# Editing a minibinder against a UPF0033 domain

The binder covers a largely helical surface of a UPF0033 domain-containing protein, where methionines, a tryptophan and other nonpolar side chains lie among charged ones. Helices 2, 3 and 4 of this 93-residue minibinder make the contacts.

Target: MDCTQLRCPMPIVKLSRELKQMTTGQTLAVEASDPAFASDVRAWVRTMGYELLEFTEGPVKKAVIRKP

Starting binder: SNGSSAGNLTAEEVQRIIDEMDEDEPGEKLSKVVRALIRNGLAKVWDKVVDEATKVADEKGLDDEELEKELAKVLKKNKDDIVKALAEAQAAS

The predicted pose of the binder on its target:
Amino acid sequence: MDCTQLRCPMPIVKLSRELKQMTTGQTLAVEASDPAFASDVRAWVRTMGYELLEFTEGPVKKAVIRKP
Amino acid sequence: SNGSSAGNLTAEEVQRIIDEMDEDEPGEKLSKVVRALIRNGLAKVWDKVVDEATKVADEKGLDDEELEKELAKVLKKNKDDIVKALAEAQAAS
């Protein structure tokens, strides 16, 4: 899922919609460029009870999220 | 009560941000409200507002910019629930 052209909160909105349609145990990879994405996605997975399997910093940030 | 802490908006501040937010150009106000929901653990409220915005987006085939505006409308529609949930979460901590 490529969110690199979006500003917060839109990457969080789009990953939320996608994960709702997925089944337990499936993973979603999200790429985003907004500097706030790291803190926002970490807070989001904590709040929603999802698992953050991987996070990579950089100009393009990458999160891998597992649906519980 | 560290009132200068970024991302620790009070329920009253969030109400003001929602009231002042322009649905057609929500800008940083939208991110502030969404961040307040997420950082205060308001999972049910977040699920509700995403579901409402998604339903309209799917029905109308909204693009990302249009979805952003629809989320702003949904947040304004749900302002009372959001402010109440924030106040309750902050009183419980």

All structures and binding outcomes here are computed, not measured. Each step edits the best design so far, called the parent sequence.

## Step 1: D64W + L67M

Is D64W + L67M predicted to be harmful or helpful?

Result: Neither, apparently. On binder helix 4, Trp64 gives up a salt bridge to target Lys14 but adds packing on Met10 and Val13, while Met67 loses touch with target Arg17. Gains and losses may cancel, and the parent stays.

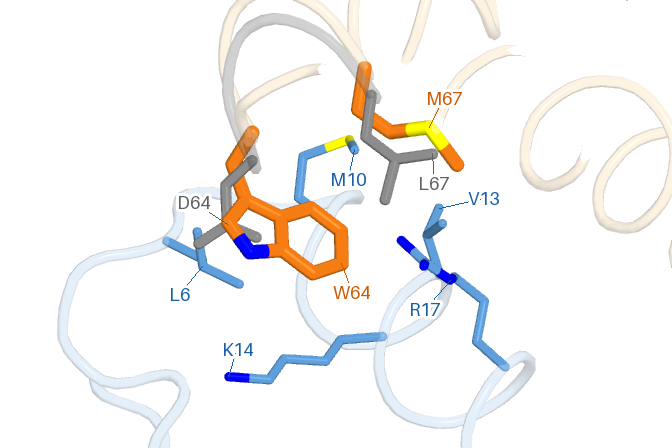
D64W + L67M beside target Leu6, Met10, Val13, Lys14 and Arg17, with old side chains gray, new ones orange and target residues blue. Dashes in these pictures mark polar contacts in a single prediction; the discussion ignores those that don't recur across predictions.

## Step 2: L30M + L42F

Following L30M + L42F, how does predicted binding compare with the parent's?

Result: It is far worse. Binder Met30, on helix 2, still rests on target Pro9, and loop residue 42 still only grazes target Thr47. These contacts don't explain the drop, and neither edit can be singled out.

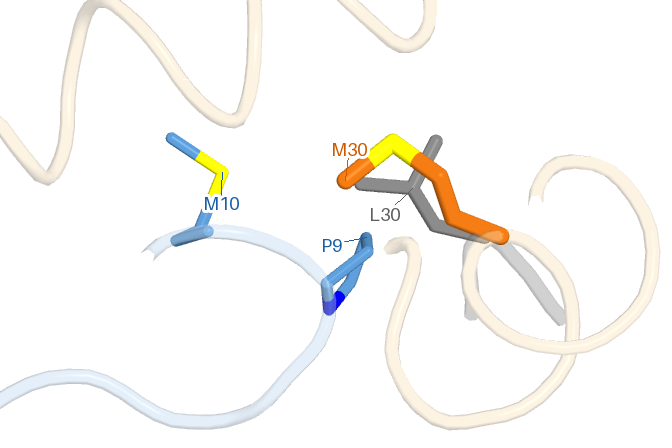
L30M beside target Pro9 and Met10.

## Step 3: T54S

Would you expect T54S to push the predicted affinity up or down?

Result: Up, so Ser54 joins the parent. Serine keeps threonine's hydroxyl, and this helix 3 position still hydrogen-bonds to and packs against target Arg17. The methyl group seems dispensable, though the contacts don't show why removing it helps.

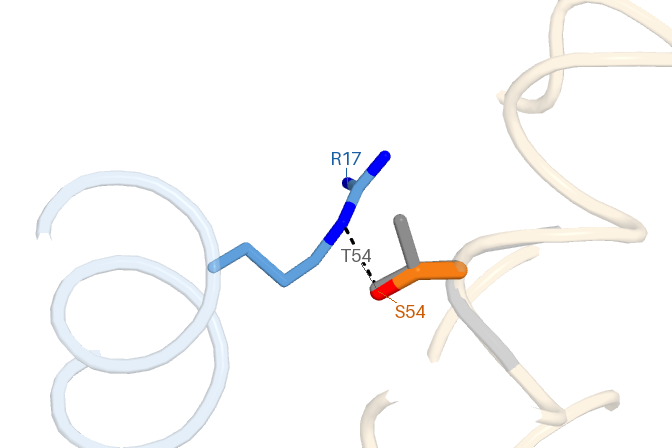
T54S beside target Arg17.

## Step 4: L67F

Does L67F weaken or strengthen the modelled association?

Result: It weakens it greatly. Like leucine, Phe67 contacts target Met10, Val13 and Arg17, but binder Val50 and Asp64 lose packing. The rigid ring may be too bulky to let its neighbours settle.

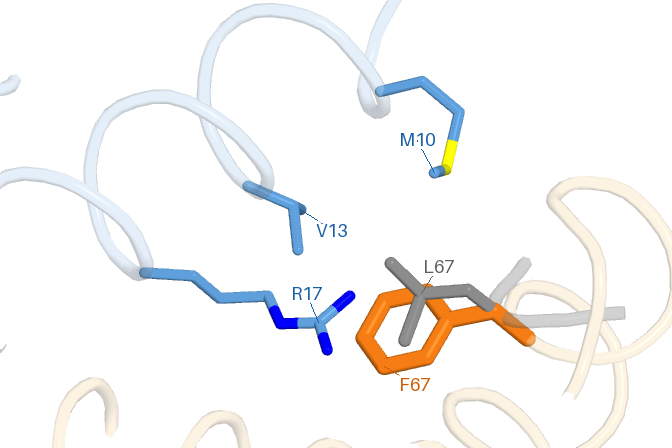
L67F beside target Met10, Val13 and Arg17.

## Step 5: R39L

Is R39L harmful or helpful to predicted binding?

Result: Harmful, apparently. In the parent, Arg39 on helix 2 only brushes target Ser39, Asp40 and Ala43, and leucine brushes just the alanine. A long, positive side chain probably suits the neighbourhood of acidic Asp40 better.

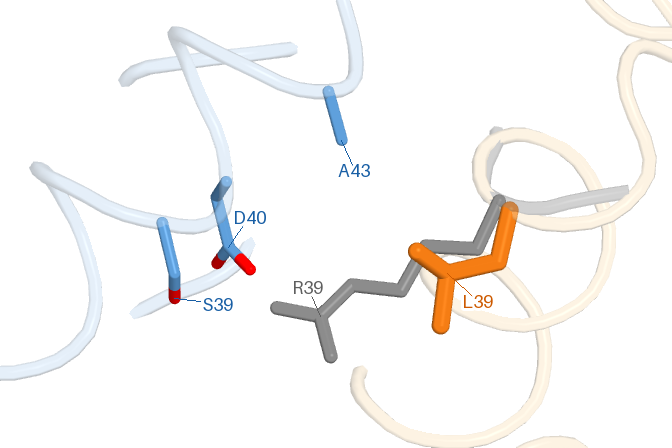
R39L beside target Ser39, Asp40 and Ala43.

## Step 6: D51M + D58E

How does D51M + D58E compare with the parent in predicted binding?

Result: It binds worse. Helix 3 loses salt bridges from Asp51 to target Lys20 and from Asp58 to target Arg17. Met51 finds no stable partner, and Glu58, though still acidic, makes only glancing contact. Either loss could be responsible.

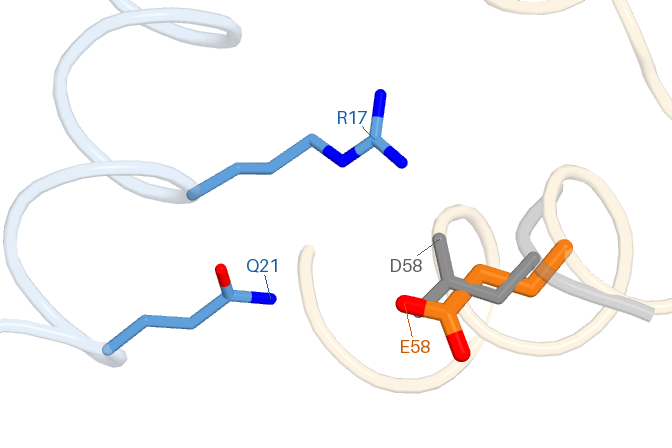
D58E beside target Arg17 and Gln21.

## Step 7: I38L

Which way does I38L move the predicted affinity?

Result: Up, and Leu38 is carried forward. This helix 2 residue still packs against target Ala43 and Trp44, with a backbone hydrogen bond to Thr47. The partners are unchanged, but moving the side chain's branch outward may improve the fit, and leucine generally favors helices.

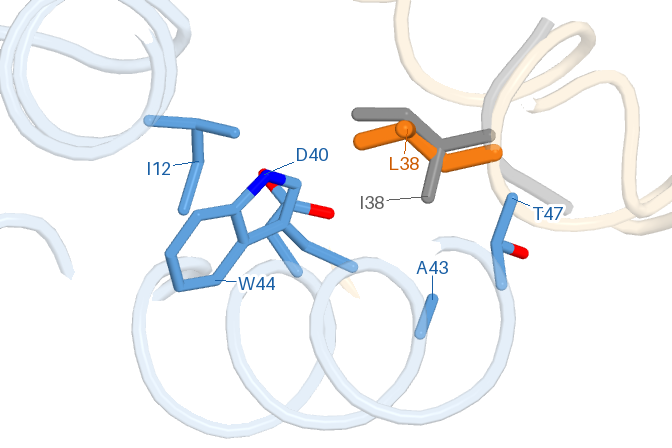
I38L among target Ile12, Asp40, Ala43, Trp44 and Thr47.

## Step 8: L38M

Is L38M predicted to weaken or strengthen the association?

Result: It weakens it. Met38 keeps leucine's contacts and even adds packing on target Thr47, so contacts alone don't explain this. A flexible methionine may cost more to hold in place.

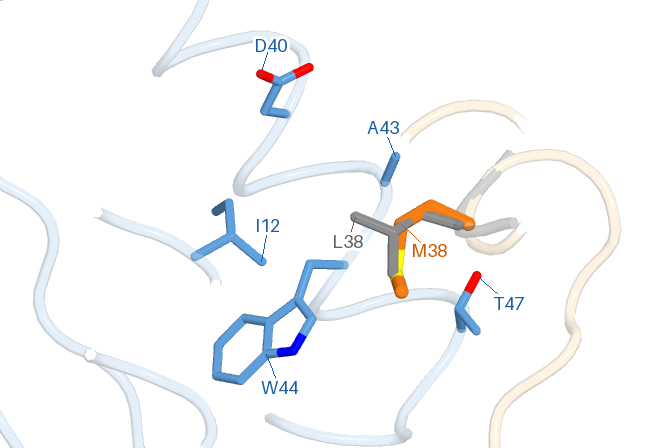
L38M among target Ile12, Asp40, Ala43, Trp44 and Thr47.

## Step 9: D47E

Does the model find D47E harmful or helpful?

Result: Neither, apparently, so Asp47 stays. The longer glutamate on helix 3 trades a salt bridge with target Lys20 for packing on Met48. That bridge seems replaceable, perhaps because binder Asp51 also pairs with Lys20.

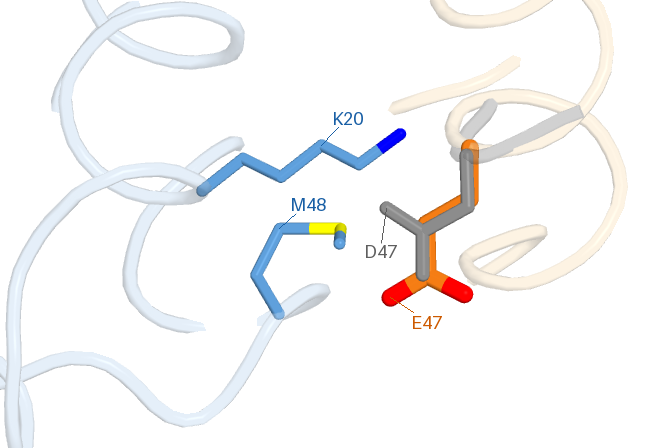
D47E beside target Lys20 and Met48.

## Step 10: W46F

After W46F, how does the binder's predicted binding compare?

Result: It is worse. Trp46 on helix 3 nestles among target Ile12, Val13, Ser16 and Met48 and hydrogen-bonds to Ser16. Phenylalanine, smaller and without a polar group, reaches only Pro9 and Val13. Binder Leu38 also loses its backbone bond to target Thr47, suggesting a shifted interface.

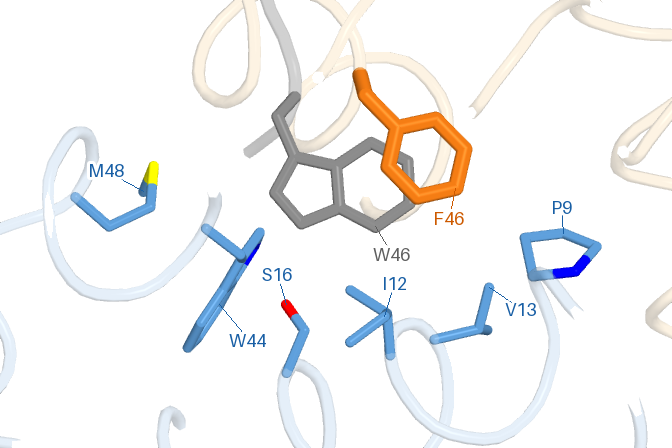
W46F among target Pro9, Ile12, Val13, Ser16, Trp44 and Met48.

## Step 11: S31A + W46Y

Would you guess that S31A + W46Y raises or lowers the predicted affinity?

Result: It raises it, and both edits enter the parent. Tyr46 keeps the hydrogen bond to target Ser16, adds one to the Ile12 backbone, and packs on Trp44 and Met48. Binder Glu68 gains a salt bridge to target Arg7, and binder Leu71 settles on target Met10 and Val13.

Position 31, on helix 2, only skims target Cys8 and Pro9 before and after. Tyrosine is the more visible explanation, but the edits' contributions cannot be separated.

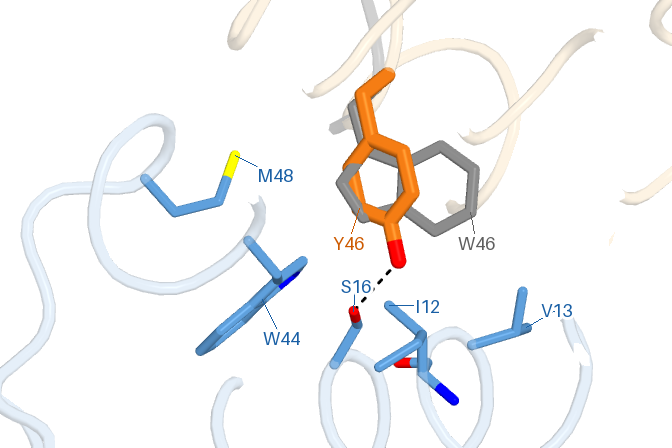
W46Y among target Ile12, Val13, Ser16, Trp44 and Met48.

## Step 12: D47E + V74A

Does D47E + V74A weaken or strengthen the computed association?

Result: It does neither, and the parent stands. Glu47 again leans on target Met48, while position 74 on helix 4 has no lasting target contact either way. Binder Leu71's packing and Tyr46's bond to target Ile12 disappear without evident cost.

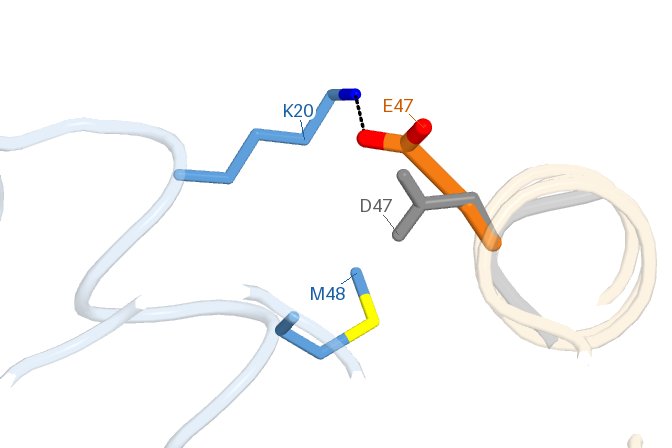
D47E beside target Lys20 and Met48.

## Step 13: E68I

Is E68I expected to be harmful or helpful?

Result: Very harmful, apparently. Isoleucine keeps this helix 4 position against target Met10 but cannot form glutamate's salt bridge to Arg7. Binder Arg35 also loses its bridge to target Asp40, so the acid may help position the whole binder.

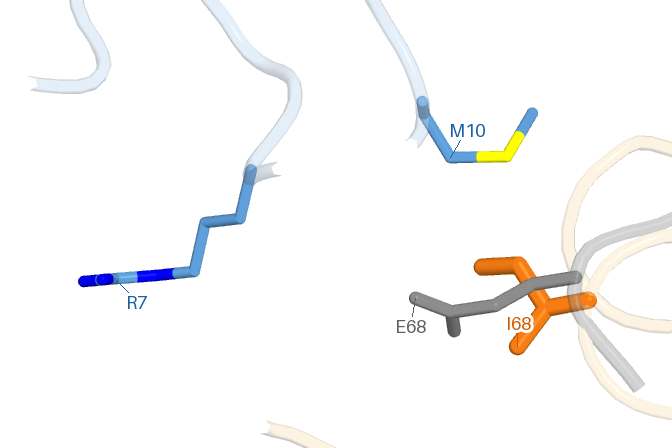
E68I beside target Arg7 and Met10.

## Step 14: L67M

With L67M alone, how does predicted binding compare with the parent's?

Result: It is comparable, and Leu67 stays. Both side chains pack against target Met10 and Arg17. Flexible methionine presumably adapts to a space where phenylalanine fits poorly.

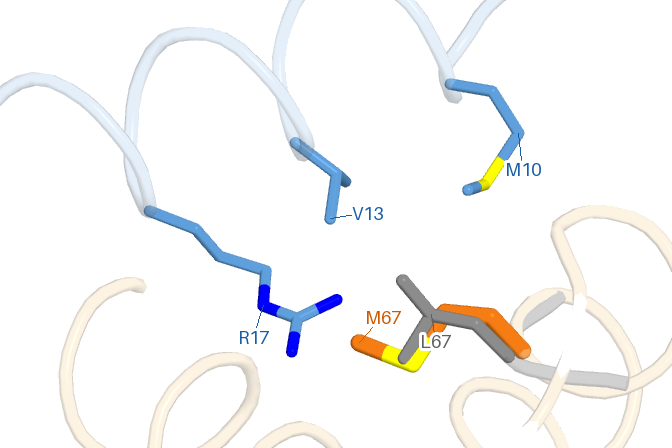
L67M beside target Met10, Val13 and Arg17.

## Step 15: Y46A

Do you think Y46A sends the predicted affinity up or down?

Result: Sharply down. Alanine loses tyrosine's hydrogen bonds and nearly all its packing, just grazing target Trp44. Binder Leu38 again loses its contacts with target Ala43 and Thr47, which suggests that residue 46 anchors its surroundings.

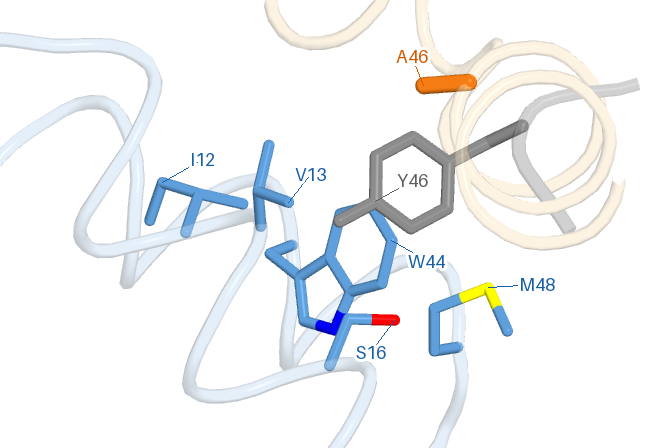
Y46A among target Ile12, Val13, Ser16, Trp44 and Met48.

## Step 16: Y46F + E68R

Does Y46F + E68R weaken or strengthen the predicted association?

Result: It weakens it greatly. Without the hydroxyl, Phe46 loses its hydrogen bonds and packs only on target Val13. Arg68 bonds to the target's Cys8 backbone but puts a positive charge beside Arg7, where there was a salt bridge. Both changes plausibly hurt, in unknown proportions.

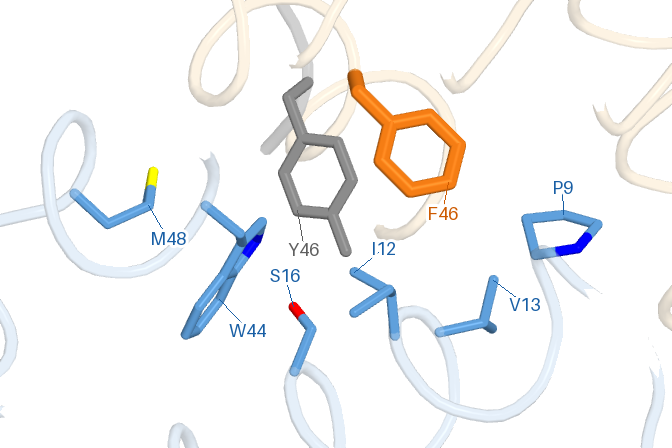
Y46F among target Pro9, Ile12, Val13, Ser16, Trp44 and Met48.

## What this target wants

The best design comes from step 11 and carries S31A + I38L + W46Y + T54S. It is predicted to bind far better than the start, with a confidently modelled interface.

Final binder: SNGSSAGNLTAEEVQRIIDEMDEDEPGEKLAKVVRALLRNGLAKVYDKVVDEASKVADEKGLDDEELEKELAKVLKKNKDDIVKALAEAQAAS

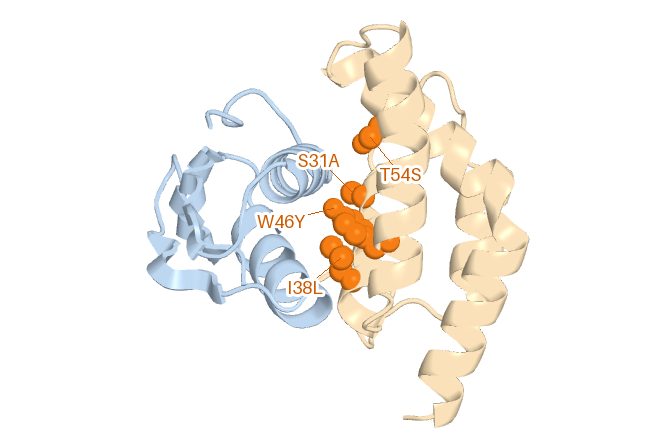
The final complex, with the target pale blue, the binder pale orange and side chains that differ from the start as orange spheres.

The predictions favor an aromatic anchor at binder position 46 that can hydrogen-bond to target Ser16, meaning tyrosine or tryptophan. Around it, they favor leucine at 38 against target Ala43 and Trp44, leucine or methionine at 67 against Met10, and serine at 54 beside Arg17. Binder Leu30 and Val34 cover target Pro9.

Complementary charges complete the modelled interface. Binder Glu68 pairs with target Arg7, and binder Asp51, Asp58 and Asp64 with Lys20, Arg17 and Lys14. Binder Arg35 meets target Asp40, with binder Arg39 worth keeping nearby. Position 47 tolerates either acid.

The predictions argue against phenylalanine or alanine at 46, phenylalanine at 67, methionine at 38, leucine at 39 and removing the acid at 68, as well as the pairs L30M + L42F and D51M + D58E.